Biochemist: Which surface of the target does this antibody Fv cover?

Structural biologist: A largely helical patch, with adjoining strand and loop residues, on a bacterial Imm33-like domain-containing protein. Every structure and every effect on binding here is computed, not measured.

Biochemist: The target sequence is: MNIKESQLKICAKYQSEFEQLKPNEMVAIALDTLGQMPIVGQRIVLEKDEKVSWFIYCGEYSDANDFYKPIHWYHLIEILPEVLPYLGLEQGFRFIIDNEGYEDVWKDEN

The starting heavy and light chains are: VH: QVQLVQSGAEVKKPGASVKVSCKAFGYNFLKYSIHWVRQAPGQGLEWVGWISMSYGITNYAQKFQGRVTMTRDTSISTAYMELSRLRSDDTAVYYCARLDYVKGALDIWGQGTMVTVSS VL: DIQMTQSPSSVSASVGDRVTIACRASESIDDVLNWYQQRPGKAPQLLIYAASTLQSGVPSRFSGSGSGTDFTLTINSLQPEDFATYYCQQNYDGPITFGGGTKLEIK

Predicted starting complex, target first:
């Protein structure tokens, strides 16, 4: 199943519109947390001129200024492929997943 | 010091295989991918493929699909590239390089491994 | 695949000159364009990433500009150690690709 097909399947499962990432879109990822569990993601509502749509970390959150690093989303297949099926979820969605089958996906209330 | 150190030069006959190693020092090996790039004598740079260190996922240039295998041994911080069914136009210097995901660039390169294929 | 075209293929210049090297992508790559310097007999080294950001330790006489499809590398006040071949490279989408290189020869 290719990336887009898996994204459409997740969007259907959780009743989300499909919002495909453009090639130039970026994600904020806590690179120093890779390898920890669970994996946590949030797609924010983009403001004008913003390019960073998803915020992703593993394990524990930190509010340190350098916690997140912006990377182009297409690098995620190299370092965190587990999140790729979820990246088509529309703005406002969150997910928590782990490596034992846990999956929690929801949209923030307005 | 951050560096990549490659195995030594190889001379091979057509039809043989070669396996080049690339050992990483001074950084967290698992947080980067390794790309392989070759350069035939007097020619430009040609991308061969990449391997992710944490997951072992590979992506090969179409030209090398079916002849190249990239592996890693995380216990010794070493990446490998094996090229099979060698032919004379595989003669080149083979480089390993680290991709920095924030820069989107190959920021650390190995010294290169000359592979010569001749009958 | 995104094709990268460099020009010129070679250039001769004198110490102190200003040299400009061009790189054109076959489709828009935003600013995801890197420049490498390769001195004779050595591995390439990263000079510039994200079109215009200098890698640590690179002298300020190097600069990069451009976005979309057209990019330039500029060397102000050329030094003897700048004799090398320069490659552009995209990492935007699909397999990474390099330009054909520009050989800088010092007169």
């Amino acid at each position: 199943m290719n990336i887009k097909e898996s994204q459409l399947k997740i969007c259907a499962k959780y009743q989300s519109e499909f919002e495909q990432l453009k090639p130039n879109e970026m994600v904020a990822i806590a690179l120093d947390t890779l390898g920890q569990m669970p994996i946590v993601g949030q797609r924010i509502v983009l403001e004008k001129d913003e390019k960073v749509s998803w915020f992703i970390y593993c394990g524990e959150y930190s509010d340190a200024n350098d916690f997140y690093k912006p990377i182009h989303w297409y690098h995620l297949i190299e370092i965190l492929p587990e999140v790729l099926p979820y990246l088509g979820l529309e703005q406002g969605f969150r997910f928590i997943i782990d490596n034992e089958g846990y999956e929690d996906v929801w949209k923030d209330e307005n | 010091q951050v560096q990549l150190v490659q195995s030594g030069a190889e001379v091979k006959k057509p039809g043989a295989s070669v396996k080049v190693s690339c050992k990483a020092f001074g950084y967290n090996f698992l947080k980067y991918s390794i790309h392989w790039v070759r350069q035939a004598p007097g020619q430009g740079l040609e991308w061969v493929g990449w391997i992710s260190m944490s997951y072992g996922i590979t992506n090969y240039a179409q030209k090398f699909q079916g002849r190249v295998t990239m592996t890693r041994d995380t216990s010794i911080s070493t990446a490998y590239m094996e090229l099979s069914r060698l032919r004379s136009d595989d003669t080149a210097v083979y480089y390993c390089a680290r991709l920095d995901y924030v820069k989107g660039a190959l920021d650390i390169w190995g010294q290169g491994t000359m592979v010569t294929v001749s009958s | 695949d995104i094709q990268m075209t460099q020009s010129p293929s070679s250039v001769s210049a004198s110490v102190g000159d200003r040299v400009t090297i061009a790189c054109r992508a076959s489709e828009s790559i935003d600013d995801v364009l890197n420049w490498y310097q390769q001195r004779p007999g050595k591995a390439p080294q990263l000079l510039i990433y994200a079109a215009s950001t200098l890698q640590s330790g690179v002298p300020s006489r190097f600069s990069g500009s451009g976005s979309g499809t057209d990019f330039t590398l500029t060397i102000n006040s050329l030094q003897p150690e700048d004799f090398a071949t320069y490659y552009c490279q995209q990492n935007y989408d699909g397999p990474i690709t390099f330009g054909g290189g520009t050989k800088l020869e010092i007169k």

Numbering is sequential along each chain, not by an antibody scheme. Would heavy W50H/Y55N change binding?

Structural biologist: Heavy W50 rests on target I77 and E78, while heavy Y55 covers target I79, P81 and E82, hydrogen-bonding to the last. Yes, predicted binding is weaker. No reliable pose emerges; losing aromatic surface may matter, but neither replacement can be singled out.

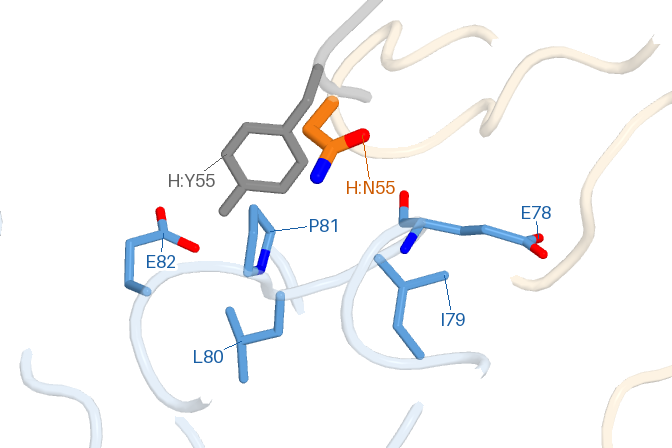
Heavy Y55N beside target E78 to E82, with the old side chain gray, the new one orange and target residues blue. Dashes in these pictures mark polar contacts in a single prediction; the text goes by what most predictions agree on, which may be fewer bonds.

Biochemist: Your verdict on light V32I?

Structural biologist: This CDR-L1 valine grazes target H72 and Y74. The replacement is predicted to be detrimental. With no dependable pose, contacts cannot say why.

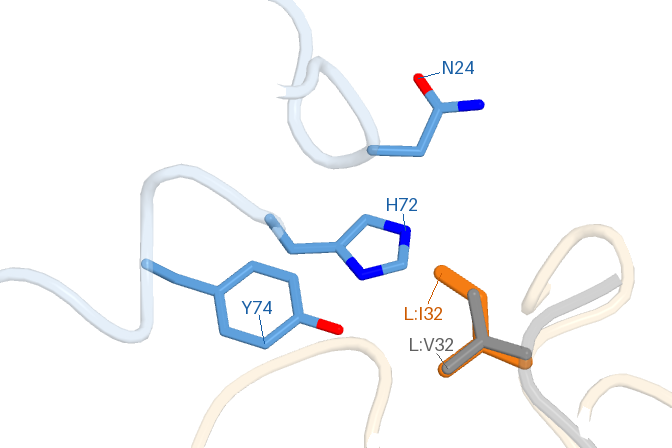
Light V32I near target N24, H72 and Y74.

Biochemist: How does binding shift, if at all, with heavy Y101M?

Structural biologist: This CDR-H3 tyrosine lies against target I71, H75, E78 and I79. Predicted binding shifts downward. The pose is uncertain, but flexible methionine may fill that patch less well.

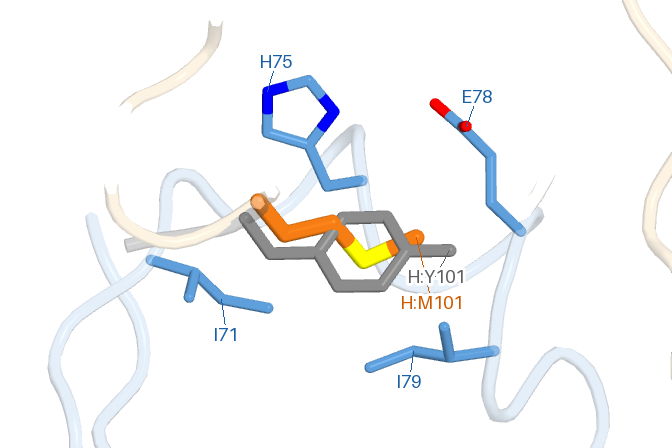
Heavy Y101M with target I71, H75, E78 and I79.

Biochemist: True or false: light N91D/D93G strengthens binding.

Structural biologist: In CDR-L3, the N91 backbone hydrogen-bonds to target Y74, and D93 brushes target P23. True, predicted binding improves greatly, and this candidate becomes the parent sequence. Light D91 keeps the backbone bond and adds a hydrogen bond to target H75, while light G93 skims Y74. A carboxylate suits a histidine partner, and glycine may ease the loop's fit, but their contributions aren't separated.

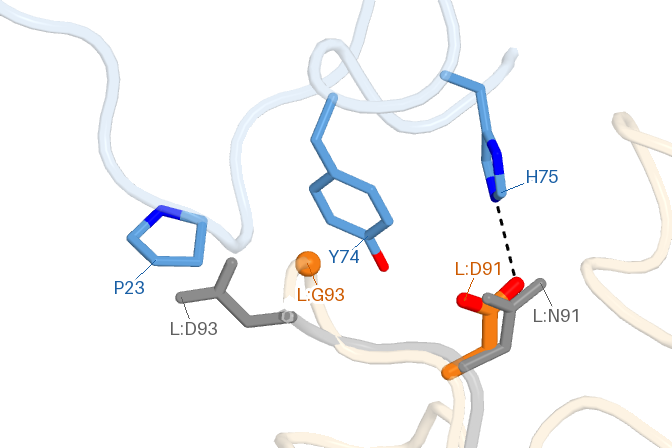
Light N91D/D93G beside target P23, Y74 and H75.

Biochemist: Does heavy K31H/V102F make a better or a worse binder?

Structural biologist: Heavy K31 forms a salt bridge with target D32, and heavy V102 leans on target K69. A worse binder, by prediction. Heavy H31 meets target D32 and L34 without the bridge, and heavy F102 moves to target P70. Either the lost charge pair or the added bulk could be responsible.

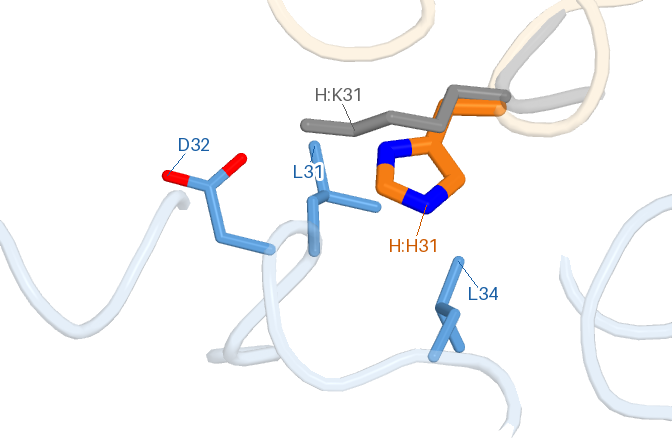
Heavy K31H near target L31, D32 and L34.

Biochemist: Tag heavy Y101N as better, worse or a tie.

Structural biologist: The tyrosine spans target I71, H75, E78 and I79. Worse, as modelled. Asparagine reaches only I71 and H75. Heavy S33, Y55 and I57 gain contacts, but these apparently cannot make up for a short polar group on a partly hydrophobic patch.

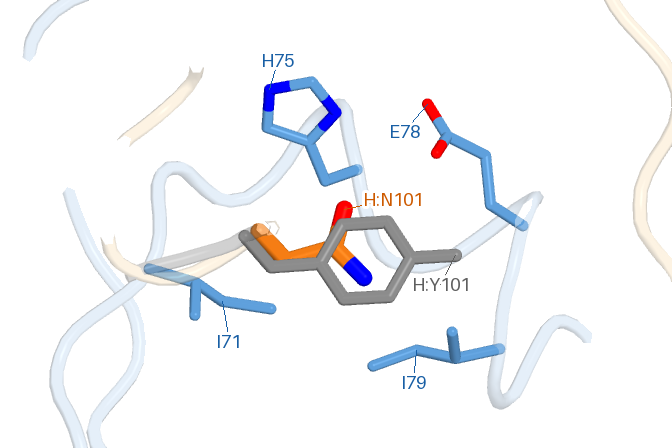
Heavy Y101N with target I71, H75, E78 and I79.

Biochemist: Would heavy I57Q bind any differently from the parent sequence?

Structural biologist: This CDR-H2 isoleucine sits against target P81. Yes, it is expected to bind more weakly. Glutamine leaves P81 and only grazes target I77, suggesting that the proline ring prefers a nonpolar neighbor.

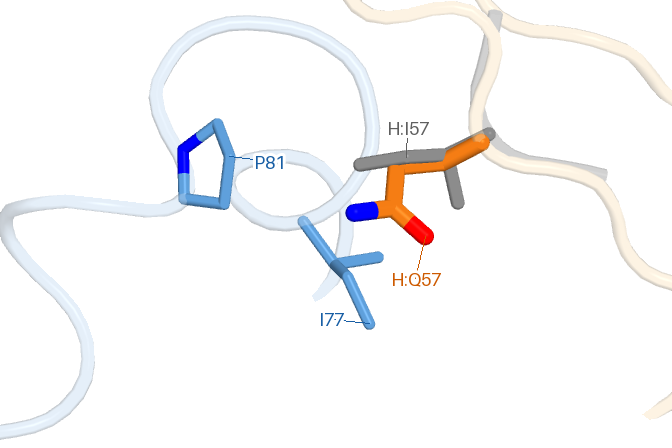
Heavy I57Q beside target I77 and P81.

Biochemist: What is the verdict on light V32M/G93Y?

Structural biologist: Light V32 has glancing contact with target H72 and Y74, and light G93 with Y74. Strongly detrimental, in the prediction. Methionine presses on target N24 and H72, and tyrosine on P23. Light D91 and Y92 gain hydrogen bonds to target Y74, but Y92 loses its bond to the N24 backbone. Bulk at either position may displace CDR-L3.

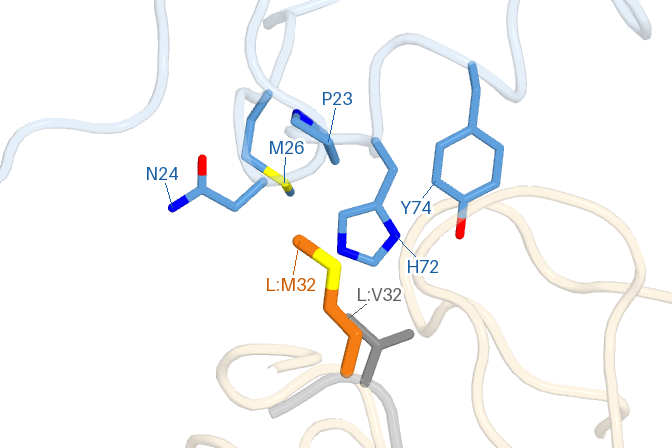
Light V32M among target P23, N24, M26, H72 and Y74.

Biochemist: Does binding shift with light T53N?

Structural biologist: This CDR-L2 threonine has no lasting contact with the target. Predicted binding hardly shifts, and the parent sequence stays. Asparagine doesn't engage the target either, which probably explains it.

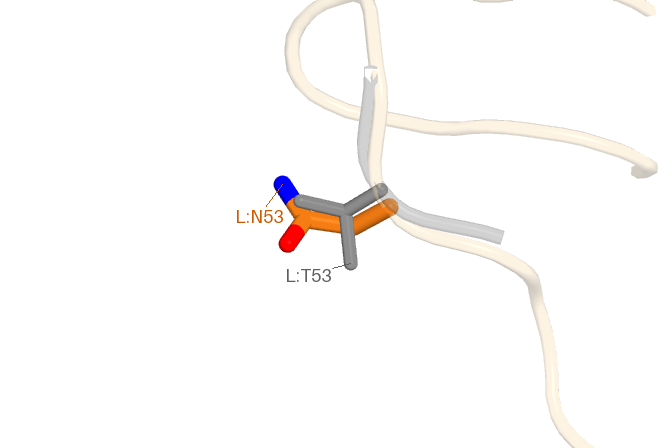
Light T53N, with no target residue close enough to draw.

Biochemist: True or false: heavy Y101F strengthens binding.

Structural biologist: The tyrosine contacts target I71, H75, E78 and I79. True, computed binding improves, and F101 joins the parent sequence. Phenylalanine keeps those same partners, so the ring seems to do the work, while the hydroxyl may be costly to bury.

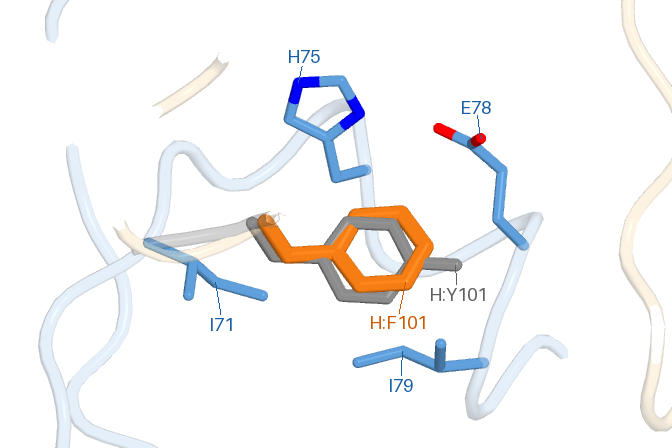
Heavy Y101F against target I71, H75, E78 and I79.

Biochemist: Is heavy S52Y a better or a worse binder?

Structural biologist: This CDR-H2 serine tucks against target E78. A far worse binder is predicted. No trustworthy pose results, so it is only an inference that tyrosine lacks room so near the helix.

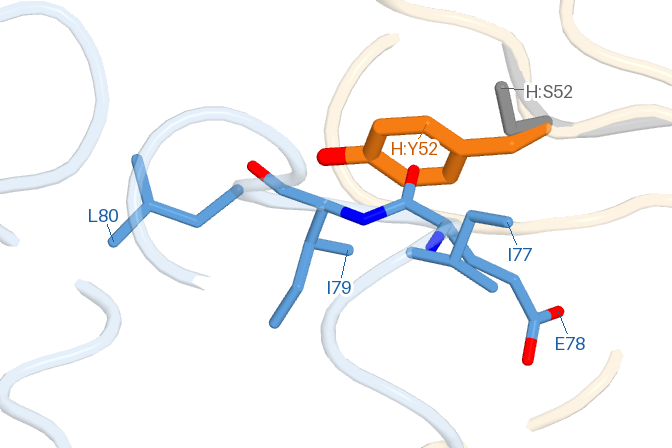
Heavy S52Y laid onto the parent sequence's pose, beside target I77 to L80.

Biochemist: Better, worse or a tie for heavy Y55R/F101L?

Structural biologist: Heavy Y55 covers target I79, P81 and E82, with a hydrogen bond to E82; heavy F101 covers I71, H75, E78 and I79. A predicted tie, so neither is kept. Arginine retains P81, bonds to the I79 backbone and forms a salt bridge with E82, while leucine holds only H75 and I79. Heavy S52 also gains a bond to the target E78 backbone. The polar gains may offset the reduced packing.

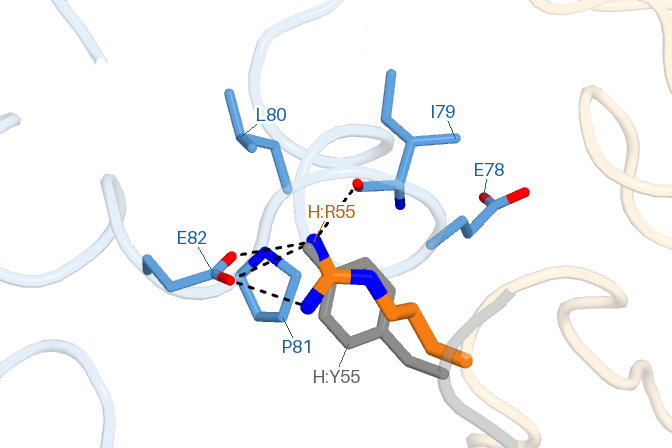
Heavy Y55R beside target E78 to E82.

Biochemist: Would heavy V102W alter binding?

Structural biologist: The valine rests on target K69. Yes, modelled binding is much weaker. Despite its size, tryptophan merely skims target K69, P70 and I71, so it probably cannot settle against this strand.

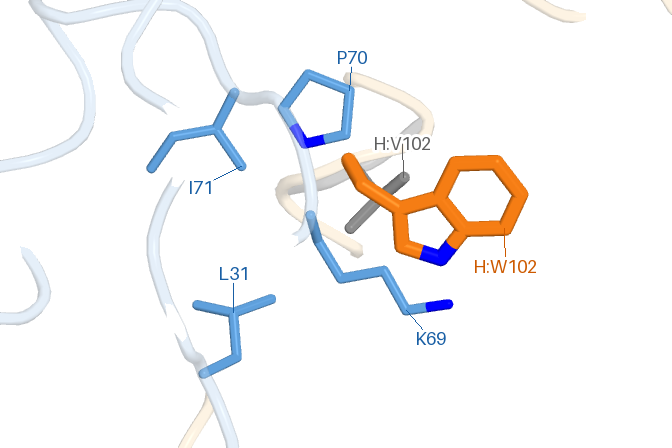
Heavy V102W near target L31, K69, P70 and I71.

Biochemist: Your verdict on light G93V?

Structural biologist: The glycine just brushes target Y74. Highly detrimental, as computed. Valine makes only faint contact with target P23 and Y74. Heavy S52, light D30 and light D91 actually gain hydrogen bonds, so contacts don't explain the drop. The loop may need a backbone shape that glycine adopts easily.

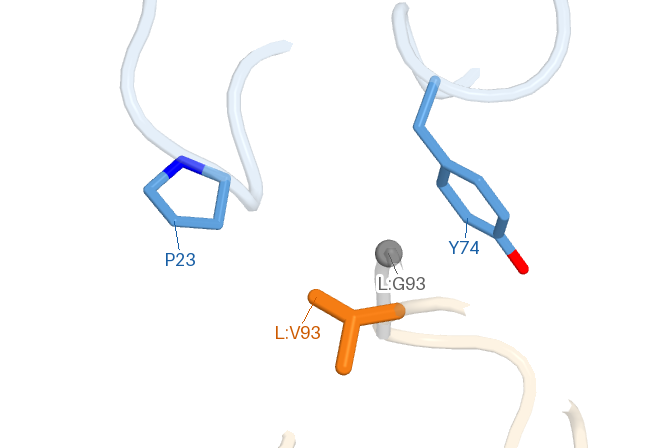
Light G93V beside target P23 and Y74.

Biochemist: Which way, if any, does heavy L99F move binding?

Structural biologist: This CDR-H3 leucine scarcely reaches target H75 and E78. Predicted binding shifts upward, and F99 enters the parent sequence. Phenylalanine sits against H75, plausibly because a flat ring offers histidine a broader surface.

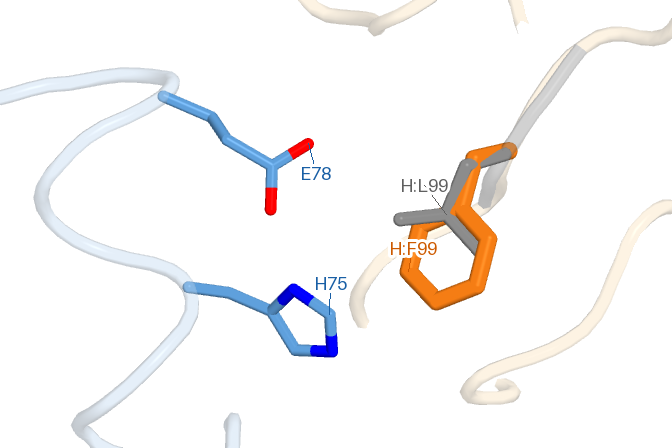
Heavy L99F with target H75 and E78.

Biochemist: True or false: with F99 present, heavy F101Y strengthens binding.

Structural biologist: Heavy F101 now lies on target H75, E78 and I79. False; predicted binding weakens. Tyrosine keeps those contacts and hydrogen-bonds to E78, but heavy W50 loses target I77. The new bond may not repay that loss and the cost of stripping water from the hydroxyl.

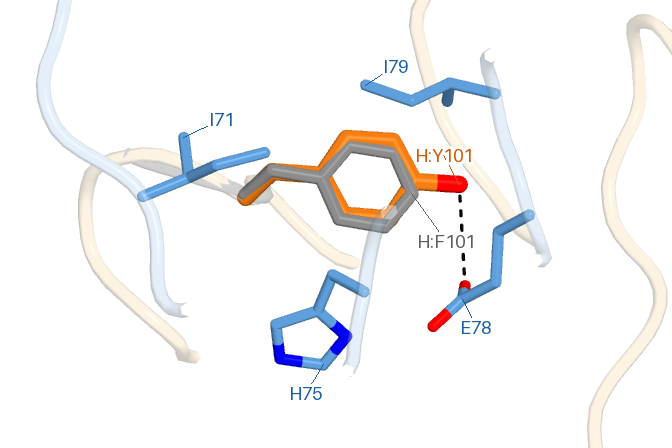
Heavy F101Y with target I71, H75, E78 and I79.

Biochemist: Does light Y92D/G93A give a better or a worse binder?

Structural biologist: Light Y92 lies across target P23 and N24, hydrogen-bonding to the N24 backbone, and light G93 grazes target Y74. A much worse binder, by prediction. Aspartate only brushes P23 and Y74, and alanine stays marginally in touch with Y74. Losing the ring and its bond probably hurts, though losing glycine may too.

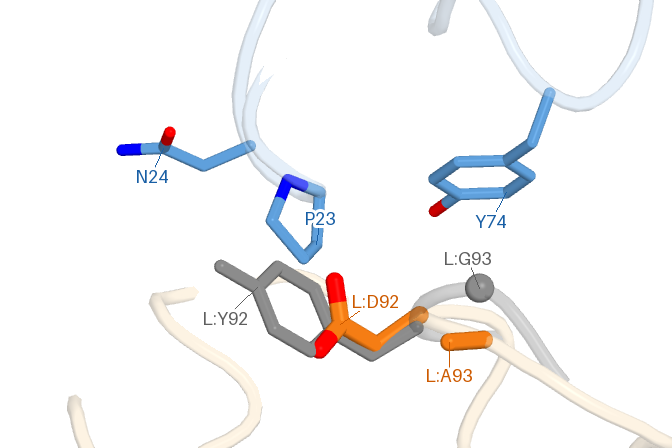
Light Y92D/G93A near target P23, N24 and Y74.

Biochemist: How would you tag heavy F101Y/light Y92L: better, worse or tie?

Structural biologist: Heavy F101 meets target H75, E78 and I79, and light Y92 holds target P23 and N24. Far worse, as modelled. Heavy Y101 adds target I71 and a bond to E78; light L92 touches N24 and Y74 without the backbone bond. Light D30 picks up target N24, while heavy I57 loses I77. Since F101Y alone costs less, Y92L likely adds to the loss.

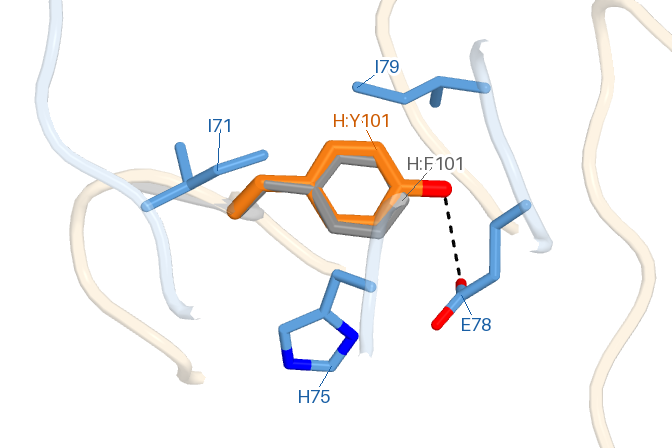
Heavy F101Y beside target I71, H75, E78 and I79.

Biochemist: Which candidate ranks highest overall?

Structural biologist: The one carrying heavy L99F/Y101F and light N91D/D93G. It is predicted to bind far better than the start, with a confidently modelled interface.

Its sequence is: VH: QVQLVQSGAEVKKPGASVKVSCKAFGYNFLKYSIHWVRQAPGQGLEWVGWISMSYGITNYAQKFQGRVTMTRDTSISTAYMELSRLRSDDTAVYYCARFDFVKGALDIWGQGTMVTVSS VL: DIQMTQSPSSVSASVGDRVTIACRASESIDDVLNWYQQRPGKAPQLLIYAASTLQSGVPSRFSGSGSGTDFTLTINSLQPEDFATYYCQQDYGGPITFGGGTKLEIK

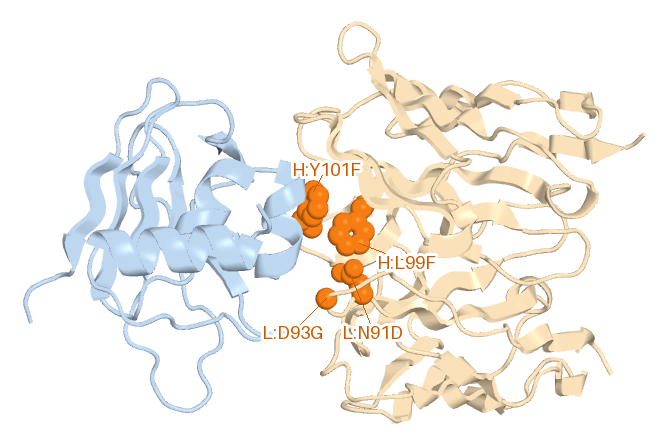
The whole final complex, target pale blue and binder pale orange, with side chains that differ from the start as orange spheres.

Biochemist: So what does this target want from a binder?

Structural biologist: The predictions favor nonpolar rings at heavy 99 and 101, over target H75, E78 and I79. Heavy W50, Y55 and I57 extend that cover from target I77 to E82, with small serines at heavy 33 and 52 beside E78. Arginine at heavy 55 with leucine at 101 is a comparable alternative.

On the light chain, they favor D91 bonding to target H75, together with G93, and Y92 against target P23 and N24. Salt bridges from heavy K31 to target D32 and from light D30 to target K51 complete the interface.

They disfavor extra bulk at heavy 52 and 102 or light 32 and 93, glutamine at heavy 57, and giving up the light Y92 ring. At heavy 101 they disfavor methionine, asparagine and even tyrosine's hydroxyl, although it can make a hydrogen bond.